A leucine on one of the target's helices sat in the middle of this binding site, with small hydrophobic residues nearby and arginines and acidic residues around them. The target was a histidine phosphatase family protein from a Dehalococcoidia bacterium, possibly a single domain of it, and the binder was a nanobody of 112 residues. All structures and binding effects described here were computed, not measured, and may be mistaken.

Target sequence: MRLFLVRHGQSTYNRDGLGLGREDPPLTDLGLRQTVAAVERLAGERVDRILASPLERAAAIARGLADRTGAPLETREELIEMDVGETEGLPFREMRERFPAFIEAWRAPDPADVVMPGGESLAQVAARLEPLAAELHTFPDEDTVVAVSHNFVVRLLICRLLDLEVAAFRAFSLDLASVSTLSLRAGQASVRTLNNRCHLPADPNTGA

Starting nanobody: EVQLVESGGGLVQAGGSLRLSCVASGIDLSRDLMAWYRQPPGNERDWVATIVYSLTQYADSVKGRFTVSRDNAKNTLYLQMNSLEPEDTATYYCWDYENDIWGQGTLVTVSS

This is the structural model for those sequences.
């Protein structure tokens, strides 16, 4: 089974450097173009199933892909972004000023049990992904599945599929609207590509 | 070869409704990022609404009153404008982001 893992395009909170979890800010003009680019990149693939976060910024790619391919689209609550609690909507400097103890704990080598103020921990997100990780191994070997989600969720799902500890989520980054590809077979997962950005438009603000 | 032609503008009383159309040729609307803008008399163009696939986004000033949609079979973009107010008076334009092509505009006048 081929698994495409897709992070949503740029929202206004991403552009403005704000904490982003369960709120649903609109996509920027760049985010909308990234959405089209991600959809068009994947529309050339065989797509048998689309799984998506309920949040609009992720659902946009999933709906566009369903429109282009005719593949069934399922909204999956477990794919919703980490609840970042009181850091939602705050610039990083303000998070540091308001929550210095949280920021210190979060920067430790293993932050798995560190709870966002009023939100989730990485361990809690990993736990709610466990049934999905098991389900992904049950799909037919010839199928292609696309899952559209968010920064923390996609990184933690990759860690779980590779049997890595939660702390390993820091070993890689996933850019906005990037596509990562895994192969799932015989109860084993392998990474084919990580953080692929070849389909994306140039962004003068990222220095690319 | 790409053309966008707006229609459906006119004079309407406050509280009324209008439906604008933007007929496209030379592009496939189902794939393009499309938008509506408006230019009030003596002012700059303001963003109104955007559509790409099934995603829609609206300016705060029109949210809940205006709805953007499209008919892929007719290659036509629509703007349904309800609960119109005098400040909605403007020339309305459709725009194709990918091709940077504007329509000619259609005038909407809302009288009090």
């Amino acid at each position: 089974m081929r698994l495409f893992l897709v992070r949503h395009g740029q929202s206004t909170y991403n552009r403005d450097g704000l904490g982003l979890g369960r709120e649903d800010p609109p996509l920027t003009d760049l985010g909308l173009r990234q959405t089209v680019a991600a959809v068009e990149r994947l529309a050339g693939e065989r797509v048998d199933r689309i799984l998506a976060s309920p949040l609009e910024r992720a659902a946009a790619i999933a709906r566009g892909l369903a429109d282009r391919t005719g593949a069934p689209l399922e909204t999956r609550e477990e794919l919703i972004e980490m609840d970042v609690g009181e850091t939602e909507g705050l610039p990083f400097r303000e998070m540091r000023e308001r929550f210095p103890a949280f920021i210190e704990a979060w920067r430790a080598p293993d932050p798995a049990d560190v709870v966002m103020p009023g939100g989730e921990s990485l361990a809690q997100v990993a736990a709610r992904l466990e049934p999905l990780a098991a389900e992904l191994h049950t799909f037919p070997d010839e199928d292609t599945v696309v899952a559209v989600s968010h920064n923390f969720v996609v990184r933690l799902l990759i860690c779980r599929l590779l049997d890595l500890e939660v702390a390993a989520f820091r070993a890689f980054s996933l850019d906005l609207a990037s596509v990562s590809t895994l192969s799932l077979r015989a109860g084993q997962a392998s990474v084919r590509t990580l953080n692929n950005r070849c389909h994306l438009p140039a962004d003068p603000n990222t220095g690319a | 070869e790409v053309q966008l032609v707006e229609s459906g503008g006119g004079l309407v009383q406050a509280g009324g409704s209008l439906r604008l159309s933007c007929v496209a040729s030379g592009i496939d609307l189902s794939r393009d990022l499309m938008a509506w803008y408006r230019q009030p008399p003596g002012n700059e163009r303001d963003w109104v609404a955007t559509i790409v696939y099934s995603l829609t986004q609206y300016a705060d000033s029109v949210k809940g009153r205006f709805t953007v949609s499209r008919d892929n079979a007719k290659n036509t973009l629509y703007l349904q404008m309800n609960s119109l107010e005098p400040e909605d008076t403007a020339t309305y334009y459709c725009w194709d982001y990918e091709n940077d092509i504007w329509g000619q505009g259609t005038l909407v006048t809302v009288s009090s």

Residues are numbered sequentially along each chain, with no antibody scheme. In the starting model, the nanobody's Leu33, Thr50 and Leu55 gathered around that leucine, the target's Leu32. CDR2 supplied most of the contacts, while Arg31 of CDR1 lay against the target's like-charged Arg68. Each trial made an edit to the best design so far, called the parent, and was compared with it.

Trial 1 was Leu33→Lys in CDR1, where the leucine rested on the target's Leu32. Predicted affinity fell sharply, and the edit was dropped. The variant could not be placed reliably on the target. A charged amine was probably a poor substitute in a contact between two hydrophobic side chains.

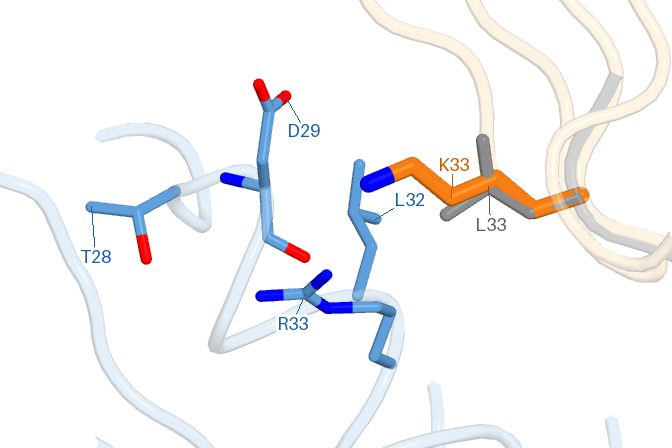
Leu33→Lys, laid onto the parent's pose near the target's Leu32 and Arg33, with the old side chain gray, the new one orange and target residues blue. The close-ups each come from a single predicted structure, whose polar contacts are dashed; the text goes by what most predictions agree on, which may be fewer bonds.

In trial 2, Ser54→Gln lengthened a CDR2 residue that only grazed the target's Arg63 and Asp67. The variant underperformed badly in silico and was set aside. No dependable binding mode emerged, so the cause was uncertain, although this part of the loop may have had little room for a longer side chain.

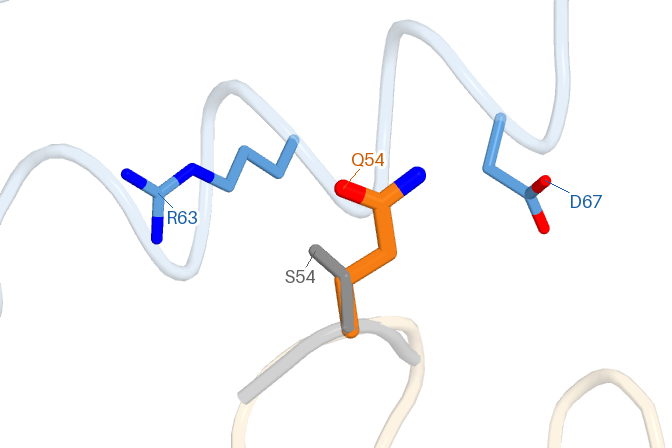
Ser54→Gln beside the target's Arg63 and Asp67.

Trial 3, Tyr97→Phe, removed the hydroxyl from a CDR3 residue with no consistent target contact. The edit was predicted to be strongly deleterious and was not kept. The model no longer settled on a convincing complex, and the contacts did not explain why so small a change cost so much.

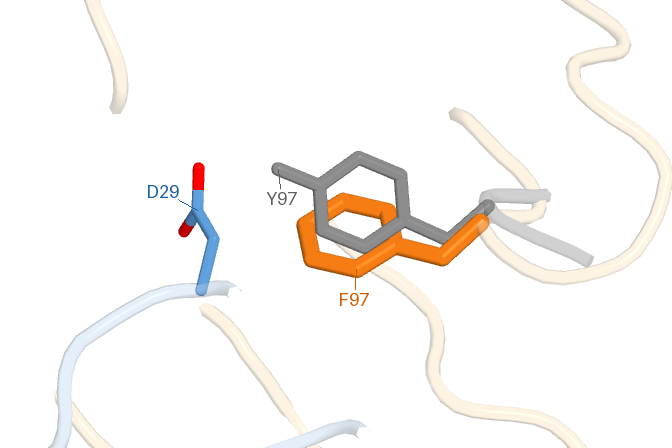
Tyr97→Phe near the target's Asp29.

Gln57→Ile followed in trial 4. This CDR2 glutamine lay against the target's loop residues Pro26 and Leu27 and formed a hydrogen bond to the Leu27 backbone. The modelled interaction got much weaker, so glutamine stayed. The variant's position on the target was uncertain. An isoleucine side chain cannot form hydrogen bonds, which suggested that the polar link to the loop mattered.

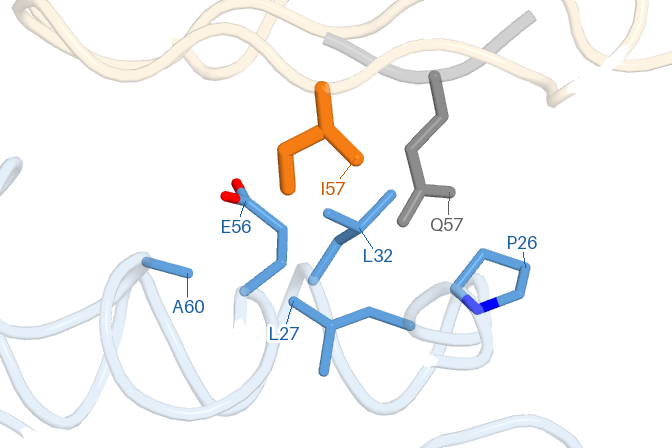
Gln57→Ile with the target's Pro26, Leu27 and Leu32.

Trial 5 tested Met34→Asn at a CDR1 position that had no lasting contact with the target. The edit was predicted to be neutral, and the parent was retained. Asparagine did not engage the target either. Elsewhere, the binder's Leu55 lost its contact with the target's Leu32 at no evident cost.

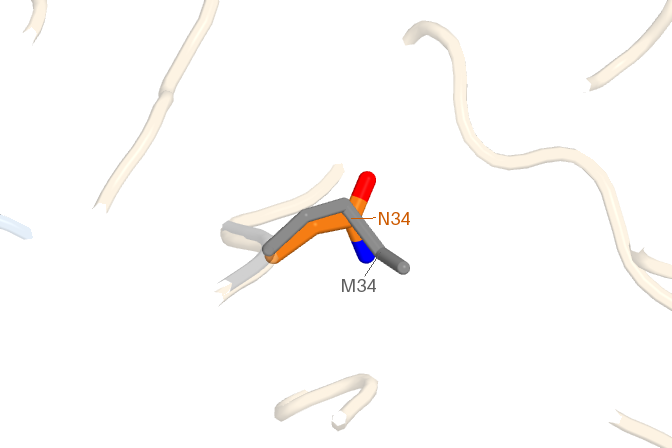
Met34→Asn, with no target residue close enough to be drawn.

Trial 6 made the edit Tyr53→Lys in CDR2. The tyrosine lay across the target's Val36, Val39, Gly64 and Arg68 and was hydrogen-bonded to Glu40. The result was a far poorer predicted binder and was discarded. It had no trustworthy pose. Lysine could in principle pair with Glu40, but a thin, flexible chain probably could not cover the surface as the ring had.

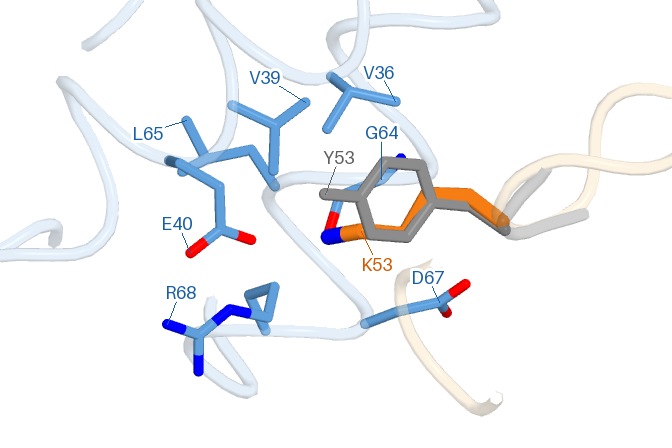
Tyr53→Lys, laid onto the parent's pose among the target's Val36, Val39, Glu40, Gly64 and Arg68.

In trial 7, Leu55→Thr replaced a CDR2 leucine that touched the target's Leu32 and Ala60. Predicted affinity rose, and the variant became the parent. Threonine kept the Ala60 contact, gave up Leu32 and gained a hydrogen bond to Arg63. Its methyl and hydroxyl groups seemed to suit a spot where hydrophobic surface met a charged side chain.

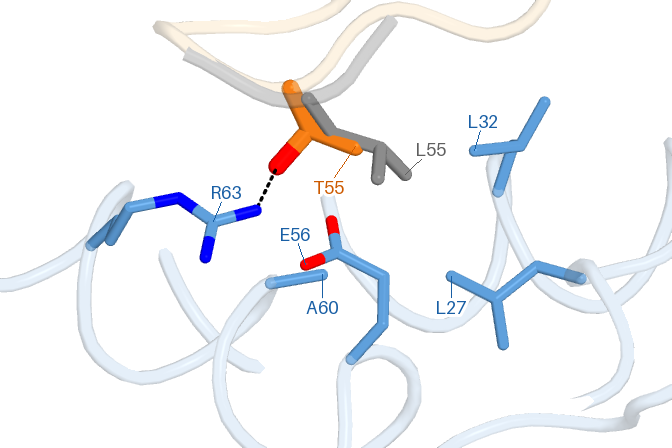
Leu55→Thr near the target's Leu32, Ala60 and Arg63.

Trial 8 was Tyr97→Asp. In the parent carrying Thr55, this CDR3 tyrosine leaned against the target's Arg33. The variant outperformed the parent in silico and replaced it. Aspartate stayed against Arg33 and added a salt bridge, the likely source of the gain. Together with the phenylalanine result, this suggested that a polar group able to meet the arginine was more useful here than a ring.

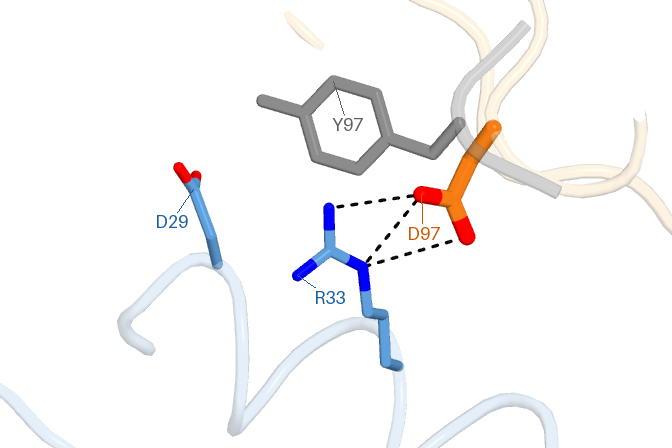
Tyr97→Asp with the target's Asp29 and Arg33.

With Thr55 and Asp97 in place, trial 9 tested Tyr53→Ser. The tyrosine still covered the target's valines, Gly64 and Arg68 and bonded to Glu40. The modelled interaction became far weaker, and the edit was rejected. No clear docking arrangement remained. Serine kept a hydroxyl but was presumably too short to reach Glu40 or fill the ring's space.

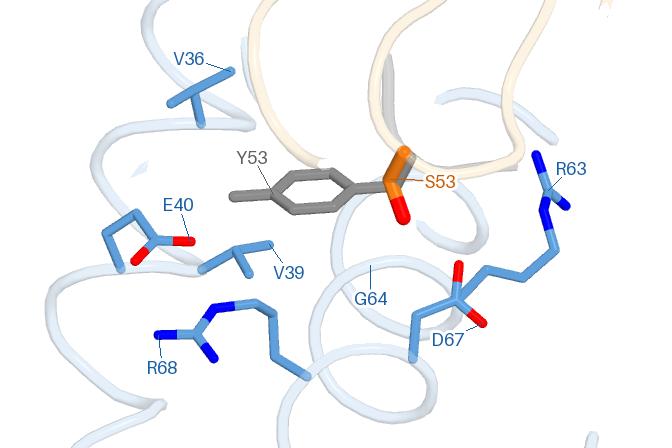
Tyr53→Ser, laid onto the parent's pose near the target's Val36, Val39, Glu40 and Gly64.

Trial 10, Tyr53→Asp, put an acid in place of the same ring, between the target's Glu40 and Arg68. Predicted affinity fell steeply, leaving the parent unchanged. The complex could not be modelled with confidence. Besides losing the ring's packing, the variant may have placed a negative charge uncomfortably near Glu40 and the valines.

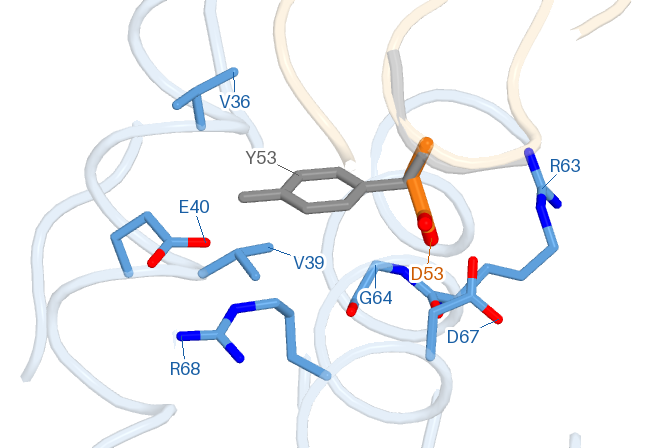
Tyr53→Asp, laid onto the parent's pose with the target's Val36, Val39, Glu40 and Arg68.

Ser54→Arg was the edit in trial 11. In this parent, the serine formed hydrogen bonds to the target's Asp67 through both its backbone and its side chain. The variant was a poorer predicted binder and was not carried forward. Arginine lay against Arg63 and Asp67 and made a salt bridge with the latter, but the hydrogen bonds of the serine were gone. As with glutamine, a long side chain appeared to fit less well, and the positive charge of Arg63 may have added a penalty.

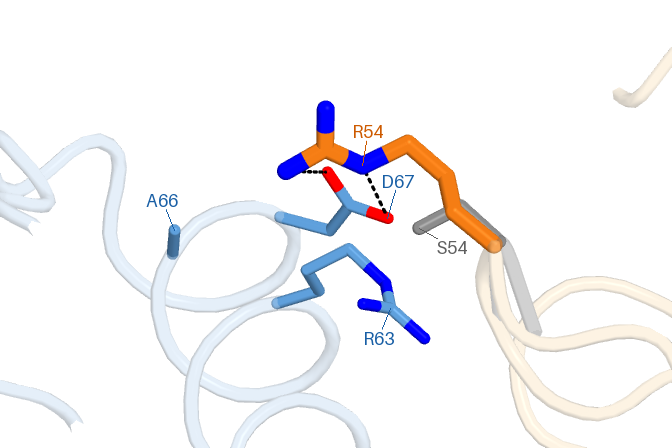
Ser54→Arg beside the target's Arg63, Ala66 and Asp67.

Trial 12 tried Tyr53→Asn, again replacing the ring that lay over the target's valines and bonded to Glu40. This variant underperformed by a wide margin in silico and was dropped. Its placement was unreliable. Asparagine is uncharged and can form hydrogen bonds, but it probably offered too little reach and nonpolar surface.

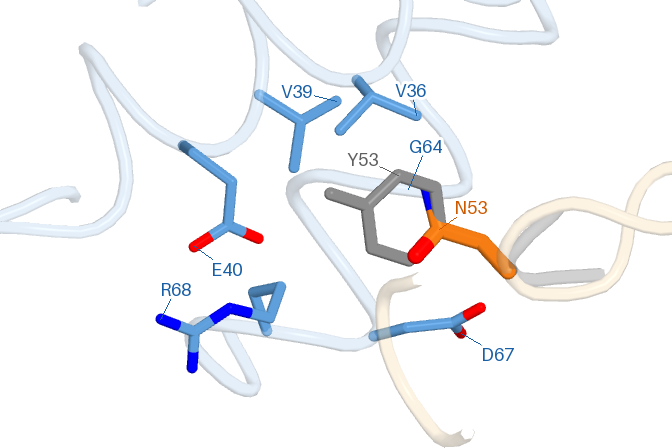
Tyr53→Asn, laid onto the parent's pose near the target's Val36, Val39, Glu40 and Arg68.

In trial 13, Thr50→Trp enlarged a CDR2 residue that sat against the target's Leu32. The edit was predicted to be highly deleterious, so threonine remained. Tryptophan still touched Leu32 and also reached Asp29. The added contact did not account for the loss, though the bulky ring may have crowded the packing around the leucine.

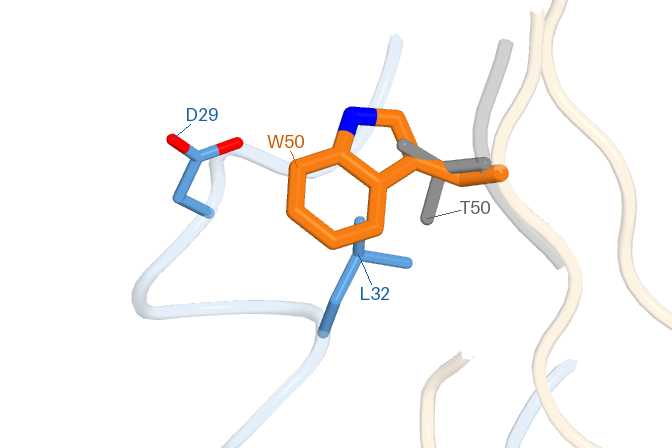
Thr50→Trp against the target's Asp29 and Leu32.

Trial 14 was Tyr53→Gln, at the tyrosine spanning the target's Val36, Val39, Gly64 and Arg68 and reaching Glu40. Predicted affinity fell a long way, and the parent stood. The model gave no credible bound arrangement. A longer amide apparently could not replace the broad, flat ring either.

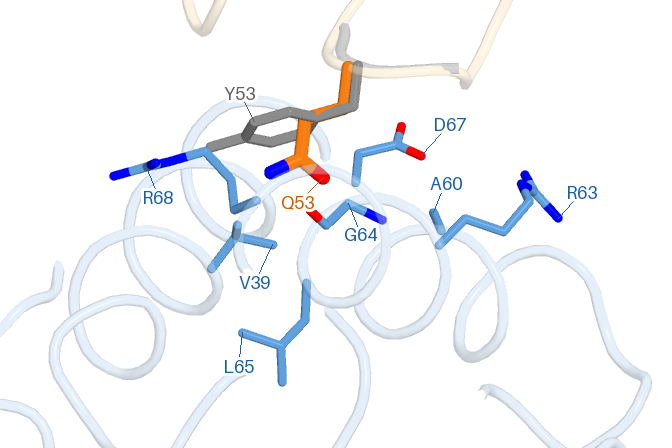
Tyr53→Gln, laid onto the parent's pose near the target's Val39, Gly64 and Arg68.

Trial 15, Glu98→Lys, reversed the charge of a CDR3 residue that made no persistent contact with the target. The modelled interaction got stronger, and the edit was kept. Lysine made no persistent contact either, so the contacts left the gain unexplained. An effect on loop shape or longer-range electrostatics was possible.

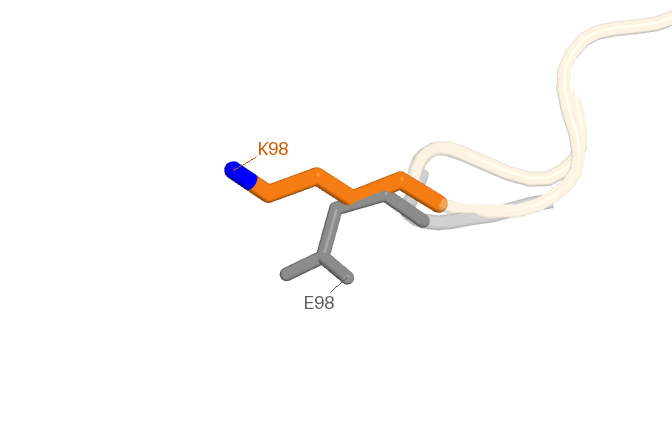
Glu98→Lys, with no target residue near enough to be shown.

The best design overall was Leu55→Thr + Tyr97→Asp + Glu98→Lys. It was a far better predicted binder than the starting nanobody, with moderate confidence in its modelled interface.

Final nanobody: EVQLVESGGGLVQAGGSLRLSCVASGIDLSRDLMAWYRQPPGNERDWVATIVYSTTQYADSVKGRFTVSRDNAKNTLYLQMNSLEPEDTATYYCWDDKNDIWGQGTLVTVSS

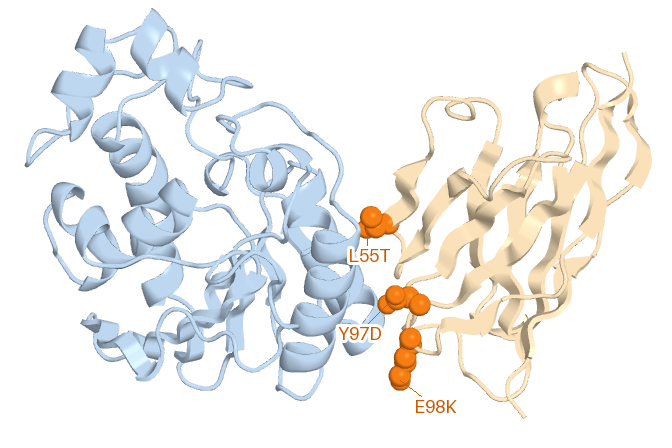
The final complex, with the target pale blue, the binder pale orange and the side chains that differ from the start as orange spheres.

For this target, the predictions favored a binder with tyrosine at position 53, covering the target's Val36, Val39, Gly64 and Arg68 and bonding to Glu40. Every polar or charged replacement fared far worse, and no other aromatic residue was tried. Around the target's Leu32, they favored hydrophobic leucine at binder position 33 and compact threonine at 50. They also favored polar partners at the edges: Gln57 for the target's Leu27 backbone, Thr55 for its Arg63 and Asp97 for its Arg33. Small serine was preferred at binder position 54 and lysine at 98, although neither made a steady contact in the final model. The changes to avoid, by these predictions, were a positive charge at binder position 33, a bulky ring at 50, loss of the ring at 53, long side chains at 54, and nonpolar replacements at 57 or 97.